# Reading a minibinder interface on a Streptomyces anti-sigma factor antagonist

A phenylalanine projects from a loop of the Streptomyces anti-sigma factor antagonist, our target, offering its ring to an 83-residue minibinder. The site also includes a cluster of acidic residues and a leucine-rich helical surface.

Target sequence: MSTNDEQGWLRVTQTCRSGVTVITVRGEIDHDTAGPLRLALSAAGDEAVPRVVVDLSGVTFMDSSGLNTFLTAYARFSEAGGWLRLAGPQGSPLRTLRLLGMATVLRCSATVDEALAE

Starting binder sequence: SPPVGIPLVVNPDKKEETKKDLRKFIKDFRAVIERRGKPKPKKTKERIDLVKAELRKGGLDDFIKELNDEDFAILYHFFEPEQ

Predicted starting complex, target first:
Amino acid sequence: MSTNDEQGWLRVTQTCRSGVTVITVRGEIDHDTAGPLRLALSAAGDEAVPRVVVDLSGVTFMDSSGLNTFLTAYARFSEAGGWLRLAGPQGSPLRTLRLLGMATVLRCSATVDEALAE
Amino acid sequence: SPPVGIPLVVNPDKKEETKKDLRKFIKDFRAVIERRGKPKPKKTKERIDLVKAELRKGGLDDFIKELNDEDFAILYHFFEPEQ
């Protein structure tokens, strides 16, 4: 049980590394919690050529609303000449990505450093 | 275009792994509902039929027999973005 003062069910932070926006996500991604993630991806997409890594290493649950969020951003960034990559999916997010065949569409790396090197 | 349902991809040589992963999703989703006090998913015919159709497309007809209507309603959240 977590307290109301510590955090909600999803925490999203971002930083910039070598011209790439790194969005770090912790917690559970579903329809009720995905708002902050959608906002962060929307803001990243305001760049002329968005280059974004989403760090999923702290994500403990993800349903299809999370995947749809990434696919929507992937399409937008690709149209702008940029890209979206995922780093560190494990457990629930990895299972969801694998079962829905998205691990090859959405470039997935084990770590943020690997996603940045590509 | 608006989001649509995402099809299940089943490797024919790994159907048991796919079923294991789907069972894990059901278990994890129940834990989320209980932990957050969320209402149980709606058990509409449309949602249940959609999930069954996706499982049949994946060649998992035998898995359908293992599941009840609540399980199908939970898997709806796996196959369809919230709409």

That phenylalanine is target F61, and the binder's helix 1 lies across it. Helix 4 and the binder's N-terminal loop meet the target's leucines. All structures and binding effects here, however plausible, are computed and have not been measured. Each step changes the working design, meaning the best so far, and is compared with it.

## Step 1: E17L + E82D

Binder E17, in helix 1, grazes target R98, while E82, in the binder's tail, rests on target H31. What happens when the first loses its charge and the second is shortened?

Result: Predicted affinity falls sharply, and both changes are dropped. The variant has no reliably modelled pose, so contacts cannot show which change is responsible.

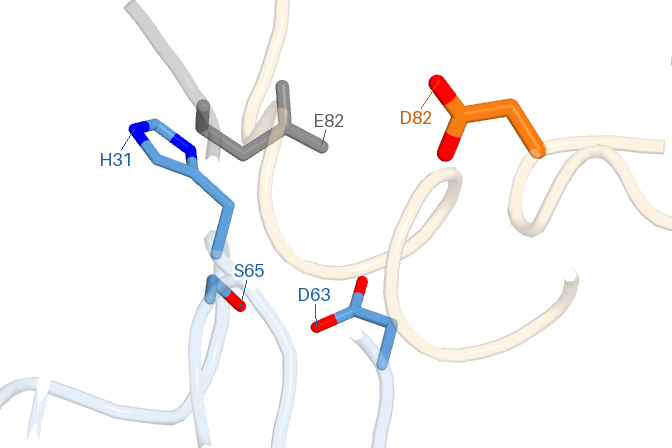
E82D, overlaid on the earlier pose, with the old side chain in gray, the new one in orange, and target H31, D63 and S65 in blue. Throughout, dashed lines are the polar contacts of just the one model drawn; the text counts only contacts that most of the models share.

## Step 2: D21I

Binder D21, in helix 1, lies against target R95 and L99 and forms a salt bridge with R98. How does a nonpolar isoleucine fare there?

Result: Predicted affinity holds about level, and D21 stays. Isoleucine still touches target R95 and L99 but loses the salt bridge, while binder K24 and D28 lose their contacts with R95. Nonpolar packing may make up for the missing charge pairs.

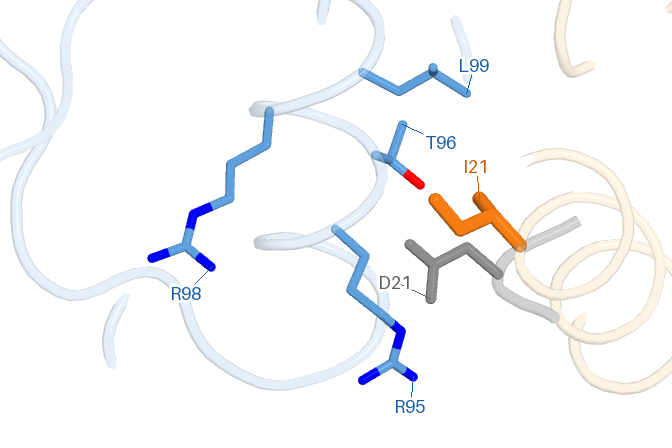
D21I beside target R95, T96, R98 and L99.

## Step 3: R36G

Farther along helix 1, binder R36 leans on target W9 and E28 and pairs its charge with E28 and D30. What follows if glycine removes that side chain?

Result: The variant underperforms badly in silico and is set aside. No dependable pose emerges. Losing a positive charge beside the acidic cluster is a likely cause, and glycine may also loosen the helix.

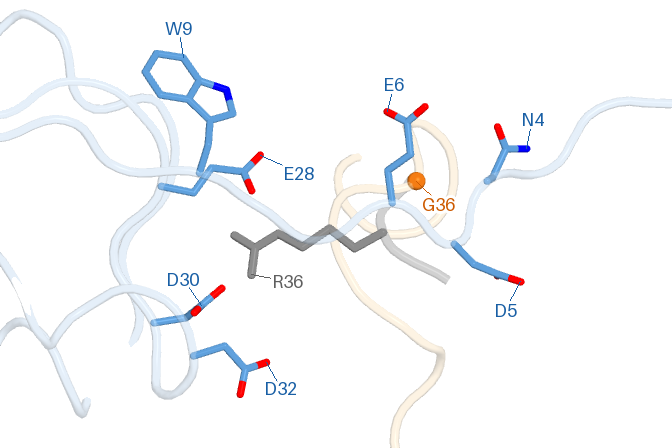
R36G with nearby target residues including W9, E28, D30 and D32.

## Step 4: D21L + F29V

Binder D21 meets target R95, R98 and L99, and binder F29, on the same helix, sits against target F61. Do leucine and valine suit these places?

Result: The pair is predicted to impair binding and is not kept. Its pose is uncertain. Since position 21 tolerates the similar isoleucine, suspicion falls on the smaller side chain at 29, though neither change is tested alone.

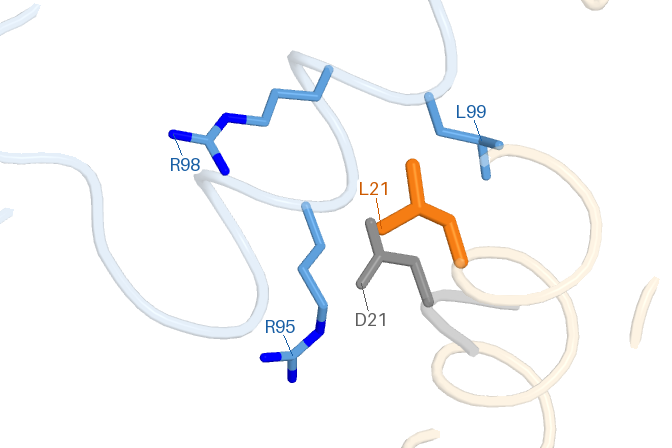
D21L near target R95, R98 and L99.

## Step 5: E82T

The binder's tail residue E82 contacts target H31. Does a short, uncharged threonine make a difference?

Result: Predicted binding is essentially unchanged, so the working design keeps E82. Threonine leaves target H31 and only brushes N68, suggesting that the H31 contact contributes little.

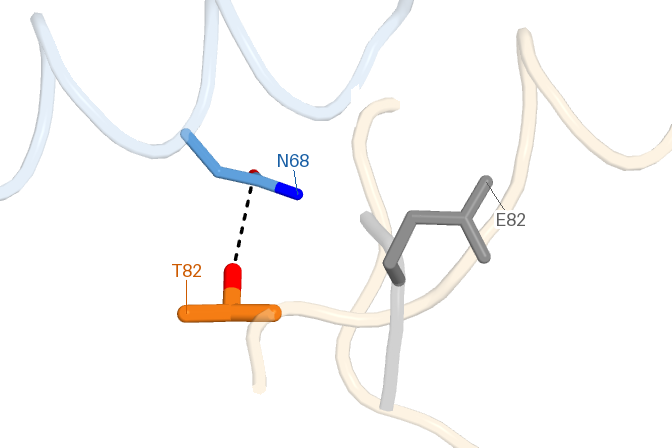
E82T near target N68, with the old binder overlaid on the new pose.

## Step 6: R36I + F78L

Binder R36 engages target W9, E28 and D30, while F78, in the binder's helix 4, presses on target T96, L99 and L100. What if both become aliphatic?

Result: Predicted affinity falls steeply, and the pair is discarded. There is no trustworthy pose to inspect. Losing the arginine could be enough to explain this, as in step 3, but the two effects cannot be separated here.

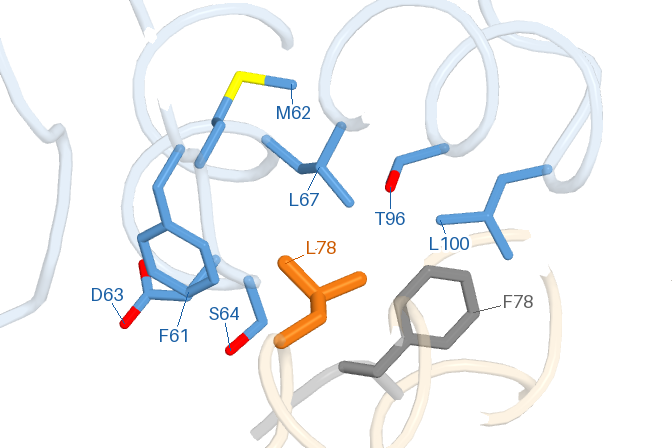
F78L among target residues including F61, S64, L67, T96 and L100.

## Step 7: R36K + P81F

Binder R36 bridges to target E28 and D30, and P81, in the binder's tail, touches target N68. How does the design respond to a different positive residue and an aromatic ring?

Result: It underperforms in silico, and neither change is kept. Lysine holds on to target W9 and E28 but misses D30. The phenylalanine finds no steady partner, although binder V32 gains contact with target E28. Arginine's broad charged group may span two acids better than lysine can, and losing the rigid proline may also matter.

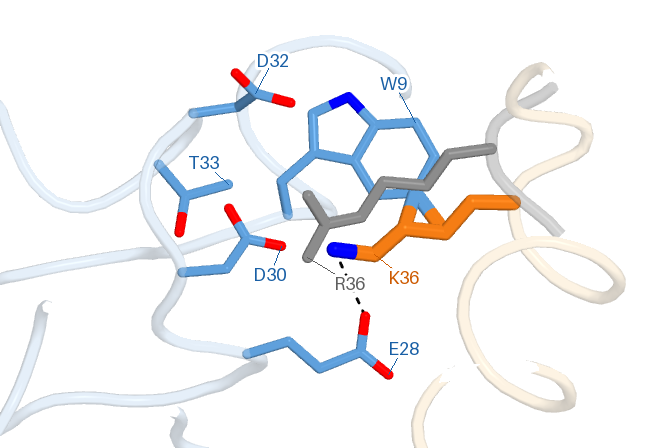
R36K facing target W9, E28, D30, D32 and T33.

## Step 8: D21W

Binder D21 sits among target R95, R98 and L99. What does tryptophan, with its large double ring, do in that space?

Result: This change is predicted to impair binding severely and is rejected. The binder cannot be placed with confidence. Isoleucine removes the same charge without a net penalty, so bulk or shape is the likelier problem.

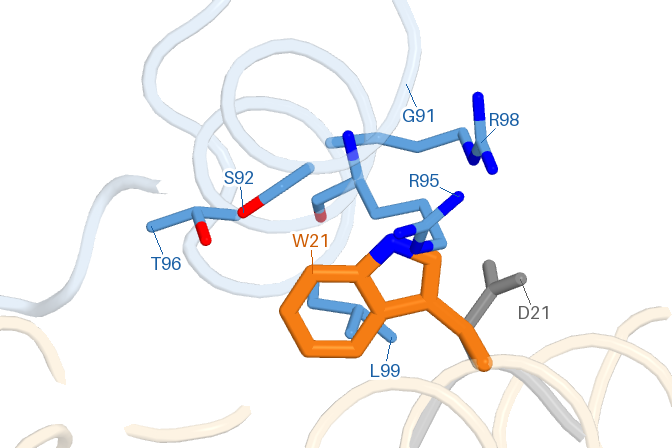
D21W, overlaid on the earlier pose, near target S92, R95, T96, R98 and L99.

## Step 9: P3H + E17Y

Binder P3, in the N-terminal loop, skims target N68, and binder E17 just reaches target R98. How do aromatic side chains fare at these edges?

Result: Predicted affinity falls a long way, leaving the working design as it is. No clear pose results, and such light original contacts do not explain the loss. Both variants lacking E17 do poorly, but each carries a second change.

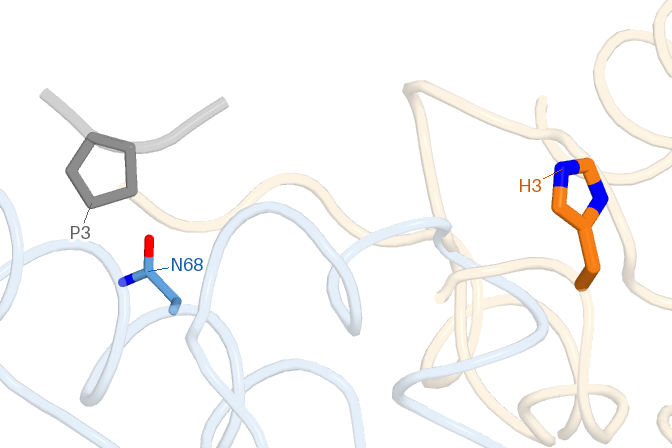
P3H, overlaid on the earlier pose, beside target N68.

## Step 10: V32E + F79R

Binder V32, in helix 1, rests on target F61, while binder F79, in helix 4, lightly touches target S64 and L100. What comes of giving both positions a charge?

Result: The variant heavily underperforms in silico and is dropped. Its pose is unresolved. Glutamate may be unwelcome beside target F61 and the acidic cluster, and arginine may disturb nonpolar packing around helix 4. Either could account for the loss.

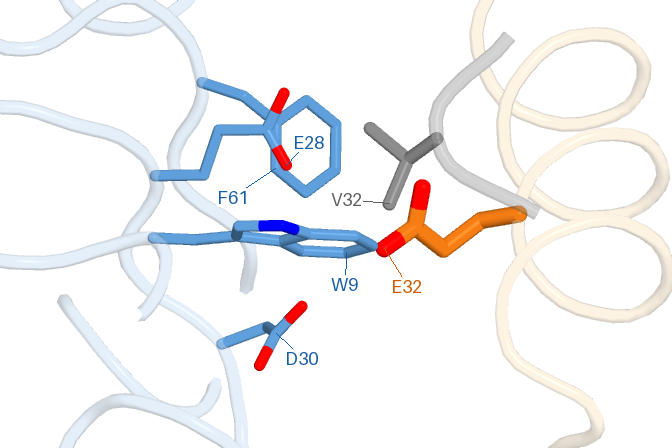
V32E near target W9, E28, D30 and F61.

## Step 11: F78L

Binder F78 lies against target T96, L99 and L100. What does leucine do here on its own, with binder R36 left in place?

Result: Predicted affinity rises sharply, and F78L enters the working design. Leucine touches the same target residues, while binder R36 stops packing against target E28 but keeps its salt bridges. The contacts alone do not explain the gain, but a smaller, branched side chain may fit this leucine-rich surface better than a flat ring. The loss in step 6 now points to R36I, showing how one change can mask another.

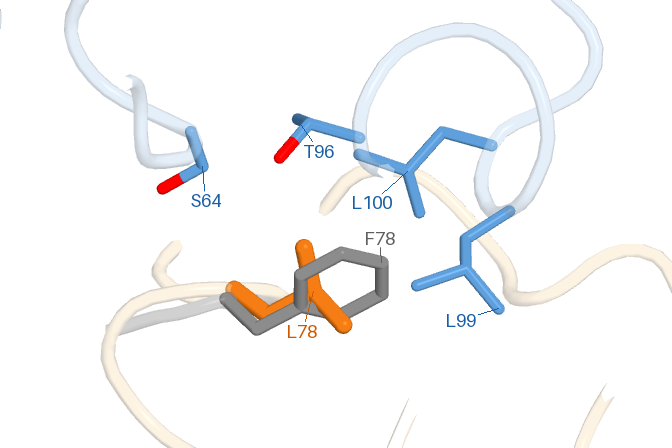
F78L against target S64, T96, L99 and L100.

## Step 12: E82Q

In the new working design, binder E82 rests on target N68. Does it matter if its acid becomes an amide?

Result: The two designs perform about equally in silico, and E82 remains. Glutamine adds a hydrogen bond to target N68, and binder R36 regains its packing against target E28. A hydrogen bond on a loose tail may merely replace one made with water.

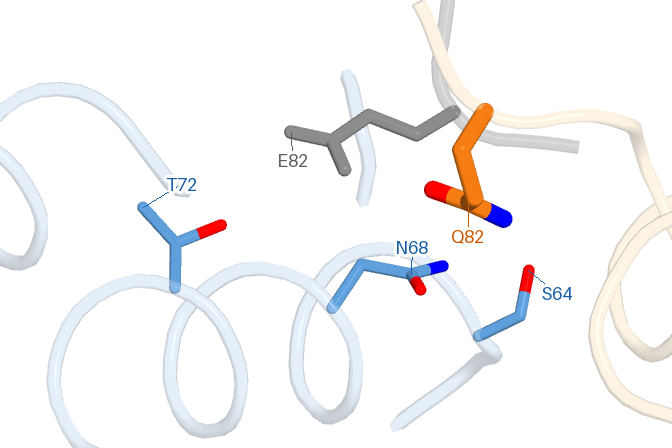
E82Q with target S64, N68 and T72.

## Step 13: I33L

Binder I33, in helix 1, has no lasting contact with the target. What is the effect of moving its side-chain branch by switching to leucine?

Result: Predicted affinity scarcely moves, so I33 is retained. Leucine makes no steady target contact either, and probably fills a similar role within the binder.

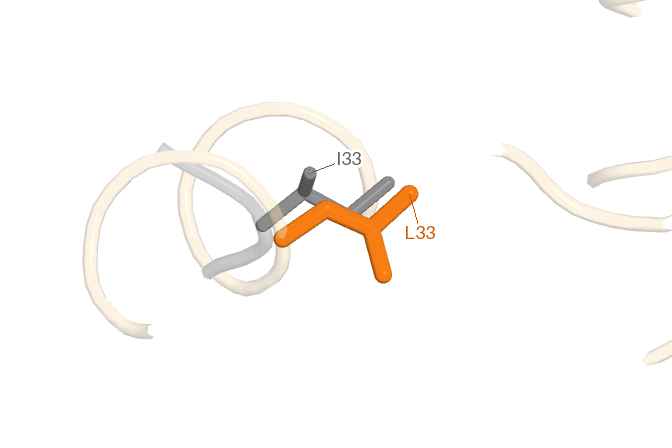
I33L, with no target residue close enough to be drawn.

## Step 14: D28W + H77R

Binder D28, in helix 1, touches target F61 and forms a salt bridge with R95. Binder H77, in helix 4, hydrogen-bonds through its backbone to target S64. How do larger side chains do at these positions?

Result: Together they are predicted to impair binding greatly, and both are discarded. No reliable pose is found. Tryptophan might crowd the target's F61 loop, or arginine might shift the backbone away from S64.

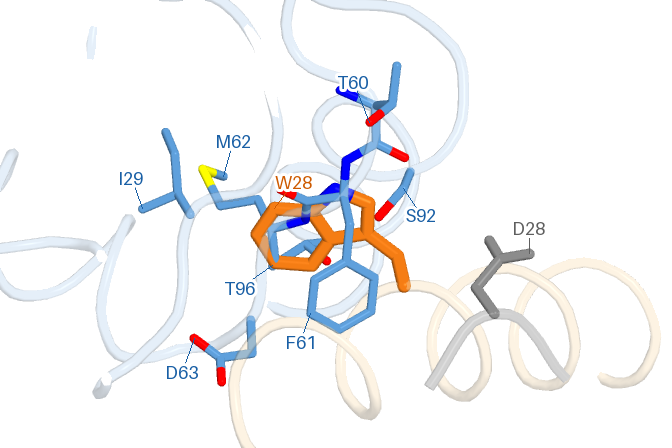
D28W, overlaid on the earlier pose, among target residues including F61, M62, D63, S92 and T96.

## Step 15: R35L + E82M

Binder R35, in helix 1, lies on target W9 and pairs with E28, while binder E82 touches target N68. What happens when both charges give way to nonpolar side chains?

Result: Predicted binding stays much the same, and the pair is not adopted. Leucine only grazes target E28, methionine keeps the N68 contact, and binder R36 loses its bridge to target D30. Binder R35 thus seems more dispensable than R36, and the missing D30 bridge alone may not explain step 7.

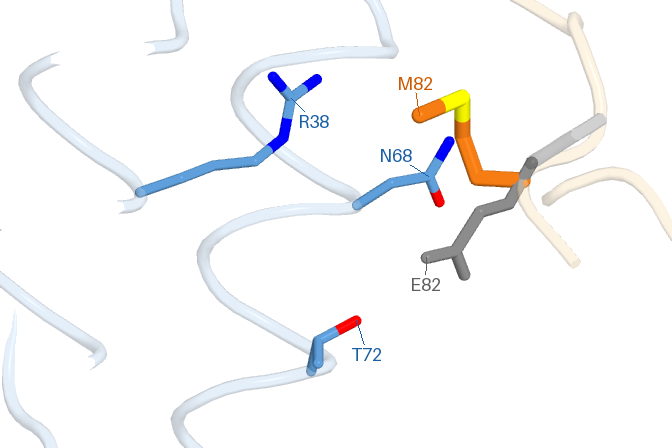
E82M near target R38, N68 and T72.

## Step 16: P7M + E80Y

Binder P7, in the N-terminal loop, brushes target L99 and L100, and E80, in the binder's tail, makes faint contact with target S64 and N68. What do methionine and tyrosine do in these loops?

Result: The variant outperforms the working design in silico, and both changes are carried forward. Methionine touches the same leucines just as lightly. The Y80 backbone hydrogen-bonds to target S64, and binder E82 gains a backbone hydrogen bond to target S65. A better-seated tail may be the reason, although neither change can be credited alone.

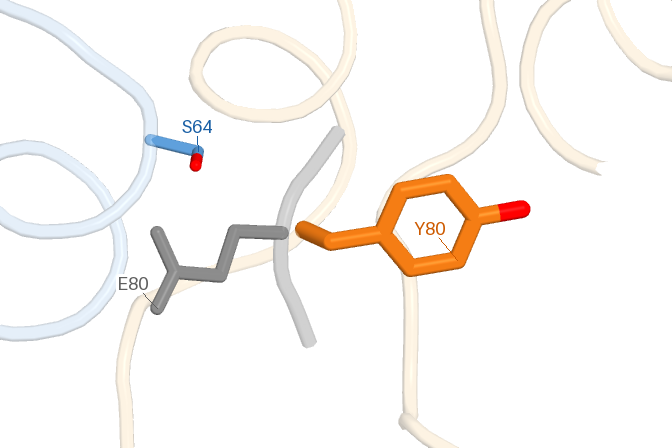
E80Y beside target S64.

## What this target wants from a binder

The best design overall carries P7M + F78L + E80Y. Its predicted affinity is far above the start's, and its interface is modelled with confidence.

Final binder sequence: SPPVGIMLVVNPDKKEETKKDLRKFIKDFRAVIERRGKPKPKKTKERIDLVKAELRKGGLDDFIKELNDEDFAILYHLFYPEQ

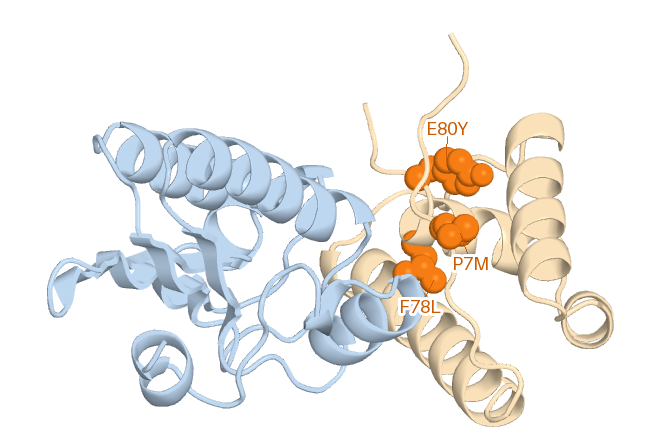
The whole final complex, with the target in pale blue, the binder in pale orange, and the side chains changed by P7M + F78L + E80Y as orange spheres.

The predictions favor nonpolar cover for the target's leucines and F61. The clearest preference is for leucine over phenylalanine at binder position 78, against target T96, L99 and L100. Binder I6, L8, L22 and F79 extend that cover, while F25, F29 and V32 surround target F61, though none of these is tested alone.

At the acidic cluster, the predictions favor arginine at binder position 36, facing target W9, E28 and D30. Backbone hydrogen bonds complete the modelled interface, linking binder V9 to target L99, H77 and Y80 to target S64, and E82 to target S65. Binder M7 and Y80 are favored as a pair.

Binder positions 33, 35 and 82 allow some variation, and position 21 accepts aspartate or isoleucine. The predictions argue against tryptophan at 21 and against removing R36. On the weaker evidence of paired changes, they also discourage shrinking F29, charging V32 and F79, enlarging D28 and H77, or replacing E17.